# Mutating an antibody Fv against a Kosakonia DUF5615 protein

An arginine, the last of three in a row on one strand, marked the site on the target, a DUF5615 domain-containing protein from Kosakonia. All structures and binding effects here came from computation, not measurement.

Target sequence: MTSNKRWLSFILAEEGTFDALLCKFERAFQQPLICRDDKGRYIARAVCQDFEIQVIDKQDRLSELLCDEHYVLDVIIASDDHFNEAFEARIKALLSDHAIQWTRRRWAPHSLS

Starting Fv: VH: EVQLVESGGGLVQPGGSLRLSCAASGFTLDFPFTHWVRQAPGKGLEWVGWIKTDDGQTDYADSVKGRFTISADTSKNTAYLQMNSLRAEDTAVYYCARERVLKPYWGQGTLVTVSS VL: DIQMTQSPSSLSASVGDRVTITCRASQDIDEDLAWYQQKPGKAPKLLIYSADLLNSGVPSRFSGSGSGTDFTLTISSLQPEDFATYYCQQDYSSPLTFGQGTKVEIK

Backbone model:
């Protein structure tokens, strides 16, 4: 059992529709994304071999206060094998290779430092 | 309508205990972090701790470590702050905030007064 | 722990003034910095996240800049509703920490 789940999150700079963005992610990660409606927000999830991703719509259809300015990618790791600069660089390269633009990224709950 | 409502504040004597609740409504389940932040009268903001509700990880400020415990009940969409061995310097308005990694949304606070 | 030092601690300004508040981190925190506005008796309100990203509903006269250790909140033309206390906060590493606050008062 592990309690070391960590999130590598990206604020995306994509202006197209959520569906168009999901197509880019399906190509980049070579996994189907399963989209669900979570209390008025679409969230698309894929399980990769050794991490998960979720892509989060910026629109919250039930609450204007929860609407975001940007789409978000979360890369969720369950072990510290990927808690390093090499994995981060691998994800950045996948995004770049598939023309997925982003402006900021953050590890949580703790930085790599 | 989205709301974060803190409750359970009040007057308690030094050495006493109190449990605060942070009930969320209208939030998506993808807000996995809940923070507690406090503000003593006339003072600045002090982070107390967080819980990551998907796996139960927590962390605490040194000033409260060992005395305060954060927990969550995802079925009730509620987080808790259990405060033990309370001291006068714990007197503050306690806020909760729900966060998707980069962007928190705050409640309105509940007052805890620790006084003889 | 990462210490956040704000400057100045307080300032007096007139409506229409350009106001600049700085925040310095004790170590490199990338862009993992937020700015909050707080009025008496109210919860903090998020203005800026990730150093320079404007939160929804926040007027465009607010802007943030900086990376690493030195960060700035700017109000380009101060309005009556902007008289408040402003806090920076790092979210780079736990424990999360706030600056001591900057009180902006009417001149």
């Amino acid at each position: 059992m592990t309690s070391n789940k960590r999130w590598l999150s990206f604020i995306l700079a994509e202006e197209g529709t959520f569906d168009a963005l999901l197509c880019k992610f399906e190509r980049a990660f070579q996994q189907p994304l399963i989209c669900r409606d979570d209390k008025g927000r679409y969230i698309a999830r894929a399980v990769c071999q050794d991490f998960e991703i979720q892509v989060i719509d910026k629109q919250d259809r039930l609450s204007e206060l929860l609407c975001d300015e940007h789409y978000v990618l979360d890369v969720i790791i369950a072990s510290d094998d990927h808690f390093n600069e090499a994995f981060e660089a691998r994800i950045k390269a996948l995004l770049s290779d598939h023309a997925i633009q982003w402006t900021r990224r953050r590890w949580a709950p703790h930085s790599l430092s | 309508e989205v709301q974060l409502v803190e409750s359970g504040g009040g007057l308690v004597q030094p050495g006493g205990s109190l449990r605060l609740s942070c009930a969320a409504s209208g939030f998506t389940l993808d807000f996995p972090f809940t923070h507690w932040v406090r503000q003593a009268p006339g003072k600045g903001l002090e982070w107390v701790g967080w819980i990551k509700t998907d796996d139960g990880q927590t962390d605490y400020a040194d000033s409260v470590k060992g005395r305060f415990t954060i927990s969550a009940d995802t079925s009730k969409n509620t987080a808790y702050l259990q405060m033990n061995s309370l001291r006068a310097e714990d007197t503050a308005v306690y806020y909760c905030a729900r966060e998707r990694v980069l962007k928190p949304y705050w409640g309105q606070g509940t007052l805890v007064t620790v006084s003889s | 722990d990462i210490q956040m030092t704000q400057s100045p601690s307080s300032l007096s300004a007139s409506v229409g003034d350009r106001v600049t508040i700085t925040c310095r981190a004790s170590q490199d925190i990338d862009e993992d910095l937020a700015w909050y506005q707080q009025k008496p008796g109210k919860a903090p309100k998020l203005l800026i996240y990730s150093a320079d990203l404007l939160n929804s509903g926040v007027p465009s006269r607010f802007s943030g800049s900086g990376s690493g250790t030195d960060f700035t909140l700017t109000i380009s033309s101060l309005q009556p509703e902007d008289f408040a206390t402003y806090y920076c906060q790092q979210d780079y590493s736990s424990p999360l920490t706030f600056g001591q606050g900057t009180k902006v008062e009417i001149k």

That arginine, target R106, began with salt bridges to heavy-chain E99 and light-chain D91. Numbering is sequential along each chain, and the baseline is the best design at the time.

## 1. Heavy-chain V101Q, light-chain Y92Q

Against the target, this pair was a predicted regression from the baseline. In CDR-H3, valine had packed against target W7, S9, R106 and A108, whereas glutamine only grazed D74. In CDR-L3, Q92 still touched target S111 but lost the backbone hydrogen bond to it and the packing against S113.

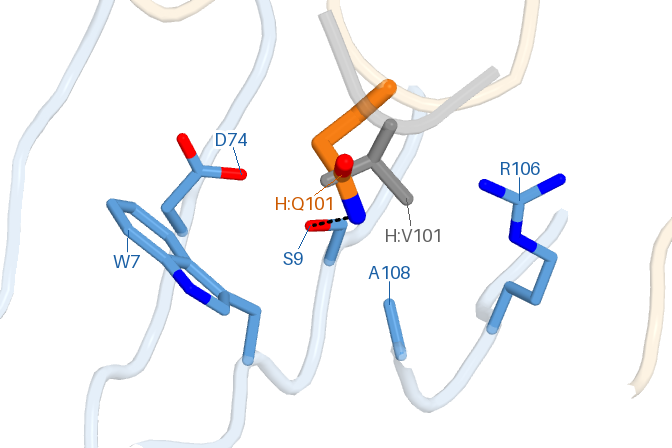
Heavy-chain V101Q near target W7, S9, D74, R106 and A108, with the old side chain gray, the new one orange and target residues blue. In every panel, a dashed line is a polar contact in that particular model; the discussion ignores those that don't recur across predictions.

## 2. Heavy-chain K103R, light-chain E31A

Here, modelled binding was weaker than the baseline's. The CDR-H3 lysine had bridged target D68 and E69; arginine kept only D68 and added a hydrogen bond to the C67 backbone. Light-chain A31 still packed against target R104. The lost salt bridge may have contributed.

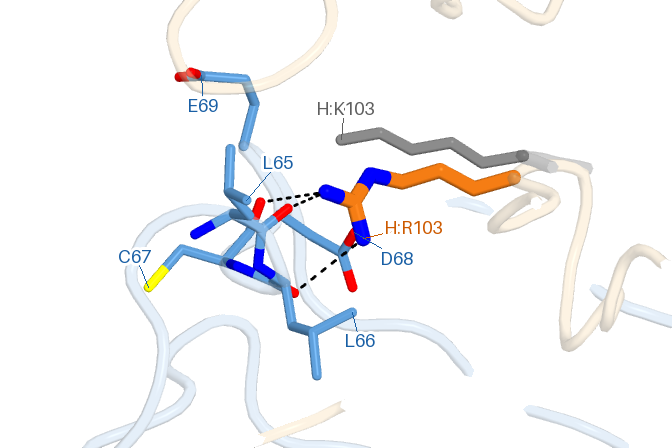
Heavy-chain K103R beside target C67, D68 and E69.

## 3. Heavy-chain F33Y/D59E, light-chain Y92I

This variant was a weaker predicted binder than the baseline. The pose shifted: heavy-chain Y33 kept target P109 but lost A108, and light-chain I92 barely reached S111. A new hydrogen bond from heavy-chain E59 to target H110 apparently did not compensate.

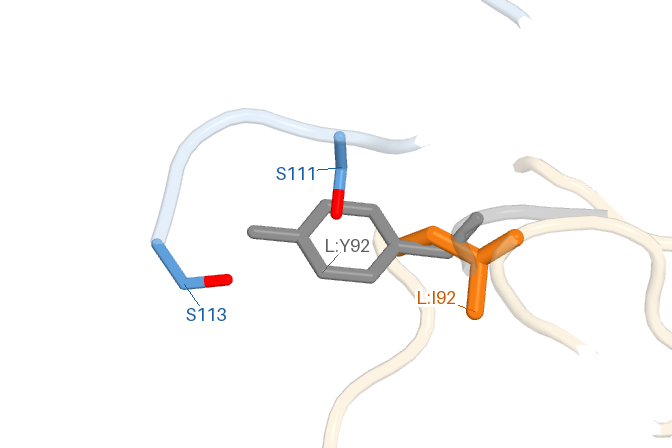
Light-chain Y92I near target S111 and S113.

## 4. Heavy-chain D55Y, light-chain L53D

Computed binding deteriorated sharply after these mutations. The original CDR-H2 aspartate had only brushed target S3, N4 and K5, and the CDR-L2 leucine I11 and R104. The variant could not be placed reliably, and such light contacts did not explain the loss.

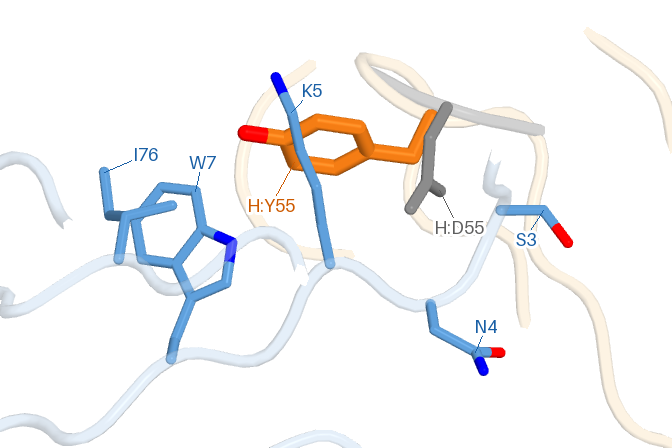
Heavy-chain D55Y, laid onto the earlier pose, near target S3, N4 and K5.

## 5. Heavy-chain T28S

For binding, this variant was predicted to be about unchanged. Removing a methyl group in CDR-H1 traded packing against target K39 for packing against D38. The starting design remained the baseline.

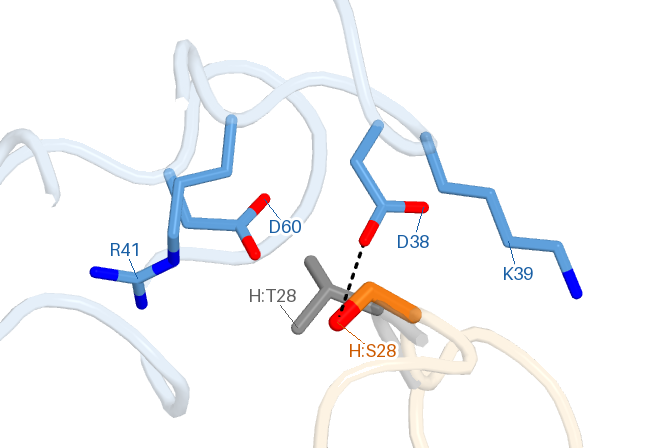
Heavy-chain T28S beside target D38 and K39.

## 6. Light-chain D91E

The modelled interface was worse than the baseline's. Glutamate kept the salt bridge to target R106 but lost the packing and backbone hydrogen bond, and heavy-chain V101 also lost its hydrogen bond to R106. With charge preserved, the extra methylene probably spoiled a close fit.

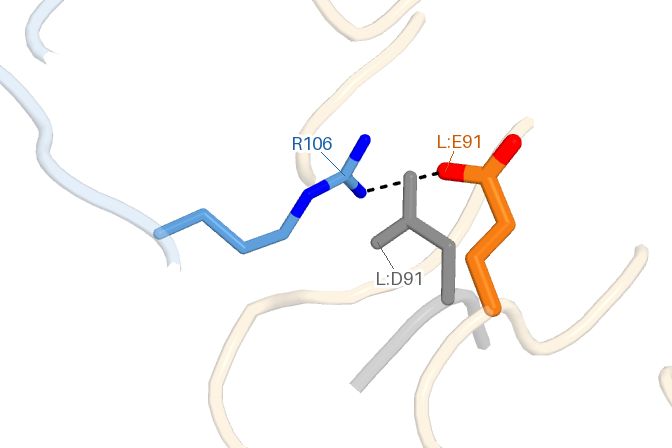
Light-chain D91E facing target R106.

## 7. Heavy-chain F27Y/Y105I

The prediction for this pair was a step back. The original rings had packed against target L66 and L65, respectively. No dependable pose emerged, leaving it unclear whether the added hydroxyl or the lost ring was responsible.

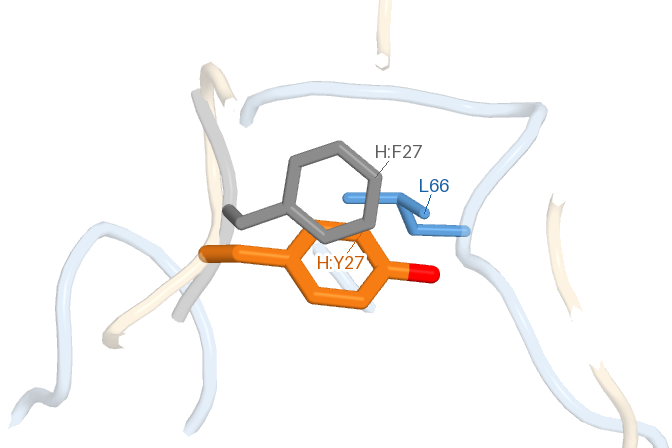
Heavy-chain F27Y near target L66.

## 8. Heavy-chain L102F, light-chain E31Y

With these mutations, predicted binding was stronger than the baseline's. The CDR-H3 leucine had touched target I11 and R106; phenylalanine also covered S9, F10, R104 and R105. Light-chain Y31 kept the packing against target R104. The broader ring plausibly filled the strand surface better, though neither mutation was tested alone. Both were carried forward.

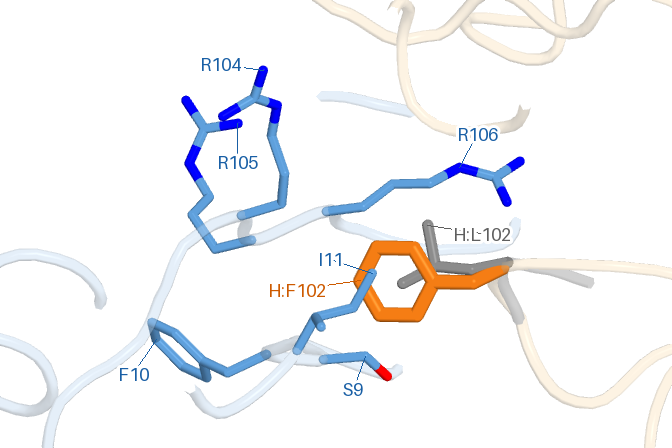
Heavy-chain L102F against target S9 to I11 and R104 to R106.

## 9. Heavy-chain V101S

This variant was a stronger computed binder and became the baseline. Serine gave up packing against target W7, S9 and A108 and a backbone hydrogen bond to R106, touching V72 instead. Heavy-chain D54 and D55 gained contacts with target W7 and K5, and light-chain S94 a backbone hydrogen bond to P109. A smaller residue may have let the other loops settle closer.

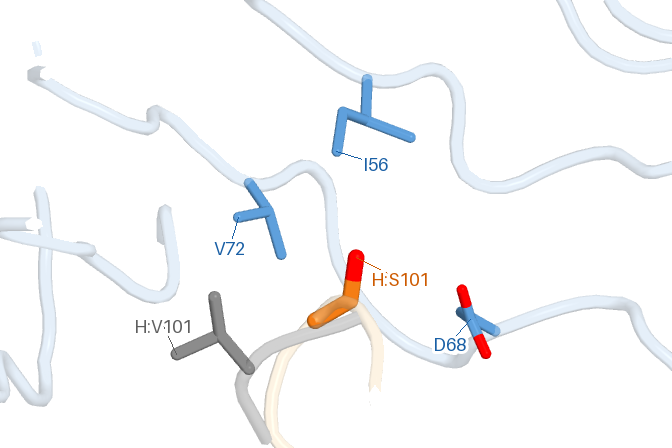
Heavy-chain V101S near target I56, D68 and V72, with the old binder laid onto the new pose.

## 10. Heavy-chain S101L/Y105V

Modelled binding fell steeply after this pair. Leucine kept target V72 and added D68, placing a nonpolar group against an acid. Valine scarcely reached target L66, where tyrosine had been packing. Either could have been costly.

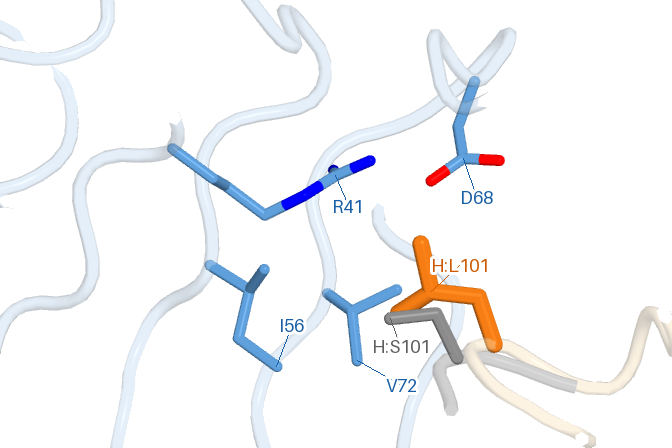
Heavy-chain S101L beside target D68 and V72.

## 11. Heavy-chain F31E, light-chain Y92H

In predicted binding, this variant was improved. The CDR-H1 phenylalanine had made no steady contact, whereas glutamate bridged target R36 and R45, hydrogen-bonded to Q54 and packed against W7. Light-chain H92 added a hydrogen bond to its packing against target S111. An acid beside two arginines offered a plausible explanation, though histidine may have helped too. Both were kept.

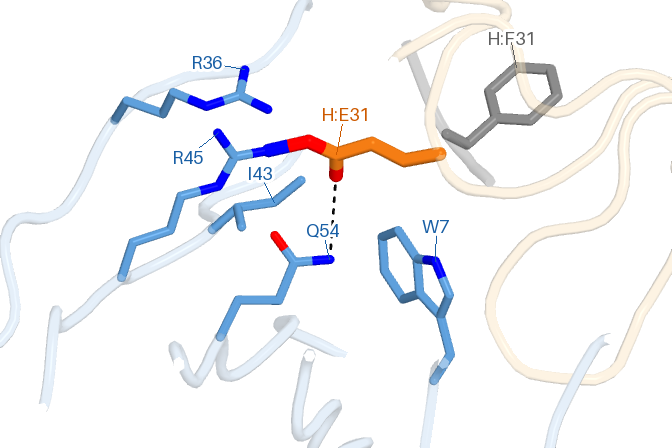
Heavy-chain F31E among target W7, R36, R45 and Q54.

## 12. Heavy-chain T28S/T34I, light-chain L96Y

The computed interface was better than the baseline's. Heavy-chain S28 lost a hydrogen bond to target D38 and loosened from K39, while position 34 had no steady contact before or after. Light-chain Y96, unlike leucine, reached target P109, packing against it and hydrogen-bonding to its backbone. That suggested tyrosine as the contributor, without isolating it. All three were carried forward.

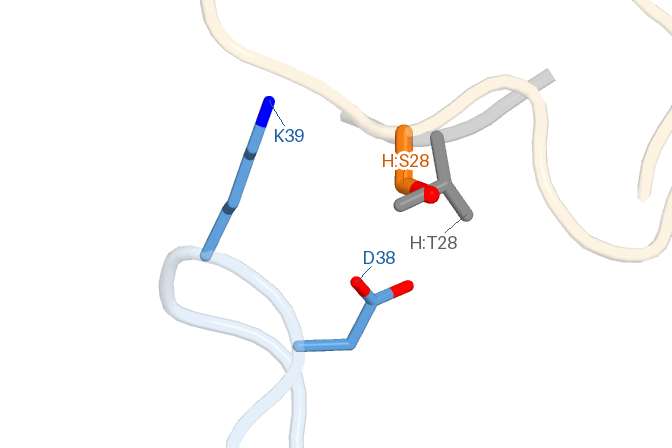
Heavy-chain T28S near target D38 and K39.

## 13. Light-chain D32Y/Y96F

This pair was a large predicted regression. Y32 kept packing against target R106 and added contacts with R105, but removed an acid from this basic strand. F96, lacking the hydroxyl, lost the hydrogen bond to target P109 and most of the packing. Either loss may have outweighed the new contacts.

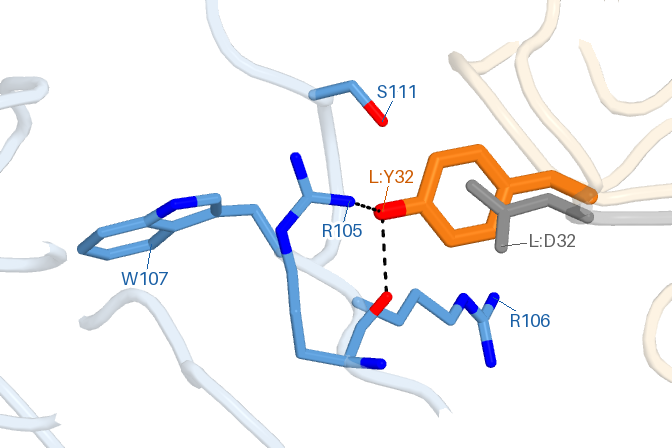
Light-chain D32Y beside target R105 and R106.

## 14. Heavy-chain F27M/R100Q

Modelled binding here was on par with the baseline, which was retained. Methionine only grazed target L66, where phenylalanine had packed. Glutamine gave up arginine's salt bridge to target D38 and packing against I56, but also removed a like charge near R41. These effects may have offset each other.

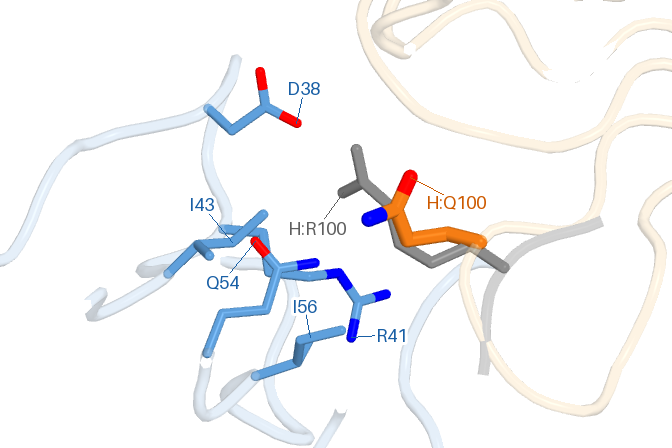
Heavy-chain R100Q near target D38, R41 and I56.

## 15. Light-chain N55D

This variant was predicted to bind much like the baseline and was not kept. The CDR-L2 asparagine had hardly touched target E69. Aspartate put a like charge nearby, apparently at little cost.

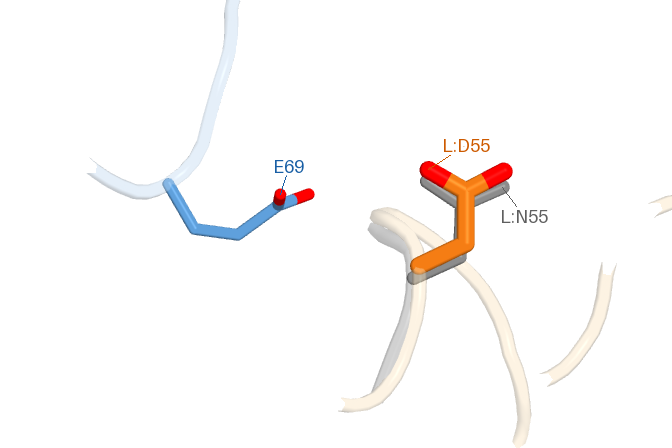
Light-chain N55D near target E69.

## 16. Heavy-chain G26N/F27L

Computed binding remained comparable, and the baseline stood. N26 stayed marginal, like the glycine before it, and L27 preserved the packing against target L66, suggesting that this contact did not require a ring.

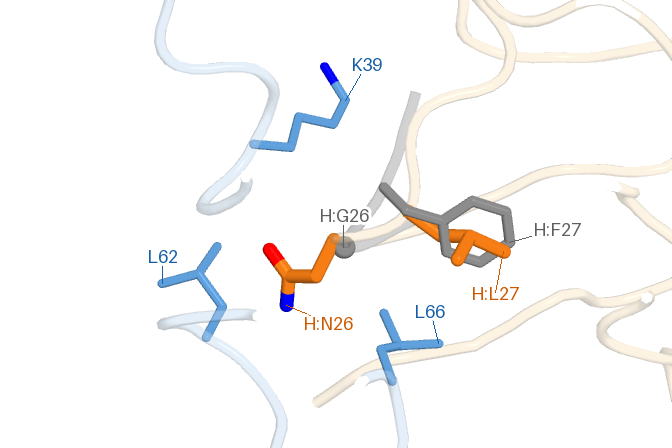
Heavy-chain G26N/F27L near target K39, L62 and L66.

## What the predictions favored

Variant 12 was the best overall, with a confidently modelled interface and far better predicted binding than the start. It carried heavy-chain T28S/F31E/T34I/V101S/L102F and light-chain E31Y/Y92H/L96Y.

Final Fv: VH: EVQLVESGGGLVQPGGSLRLSCAASGFSLDEPFIHWVRQAPGKGLEWVGWIKTDDGQTDYADSVKGRFTISADTSKNTAYLQMNSLRAEDTAVYYCARERSFKPYWGQGTLVTVSS VL: DIQMTQSPSSLSASVGDRVTITCRASQDIDYDLAWYQQKPGKAPKLLIYSADLLNSGVPSRFSGSGSGTDFTLTISSLQPEDFATYYCQQDHSSPYTFGQGTKVEIK

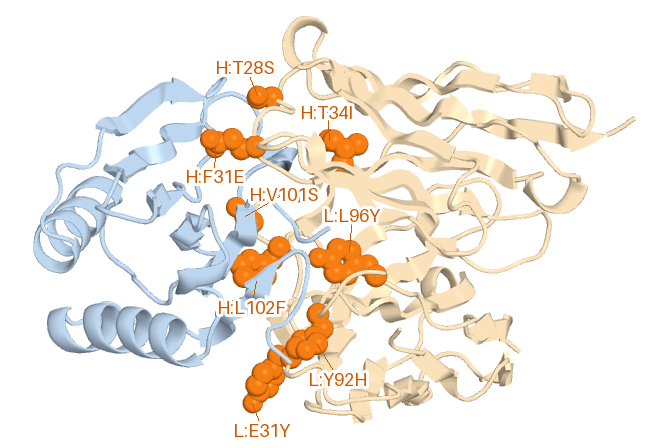
The final complex, target pale blue and binder pale orange, with side chains that differ from the start as orange spheres.

The predictions favored designs with well-placed acids facing the target's arginines: heavy-chain E99 and light-chain D91 at R106, light-chain D30 at R105, light-chain D52 at R104, and heavy-chain E31 at R36 and R45. Heavy-chain K103 complemented the acidic target D68 and E69.

They also favored a small residue at heavy-chain 101 beside a ring at 102, covering target S9 to I11 and R106, with heavy-chain Y105 against L66. On the target's P109 to S111 loop, the best design used light-chain Y96 and H92, side chains that can both pack and hydrogen-bond.

The clearest change to avoid was lengthening light-chain D91. On evidence from combined mutations only, the predictions also disfavored bulk at heavy-chain 101, arginine at heavy-chain 103, replacing heavy-chain Y105, and the pairs light-chain D32Y/Y96F and heavy-chain D55Y with light-chain L53D.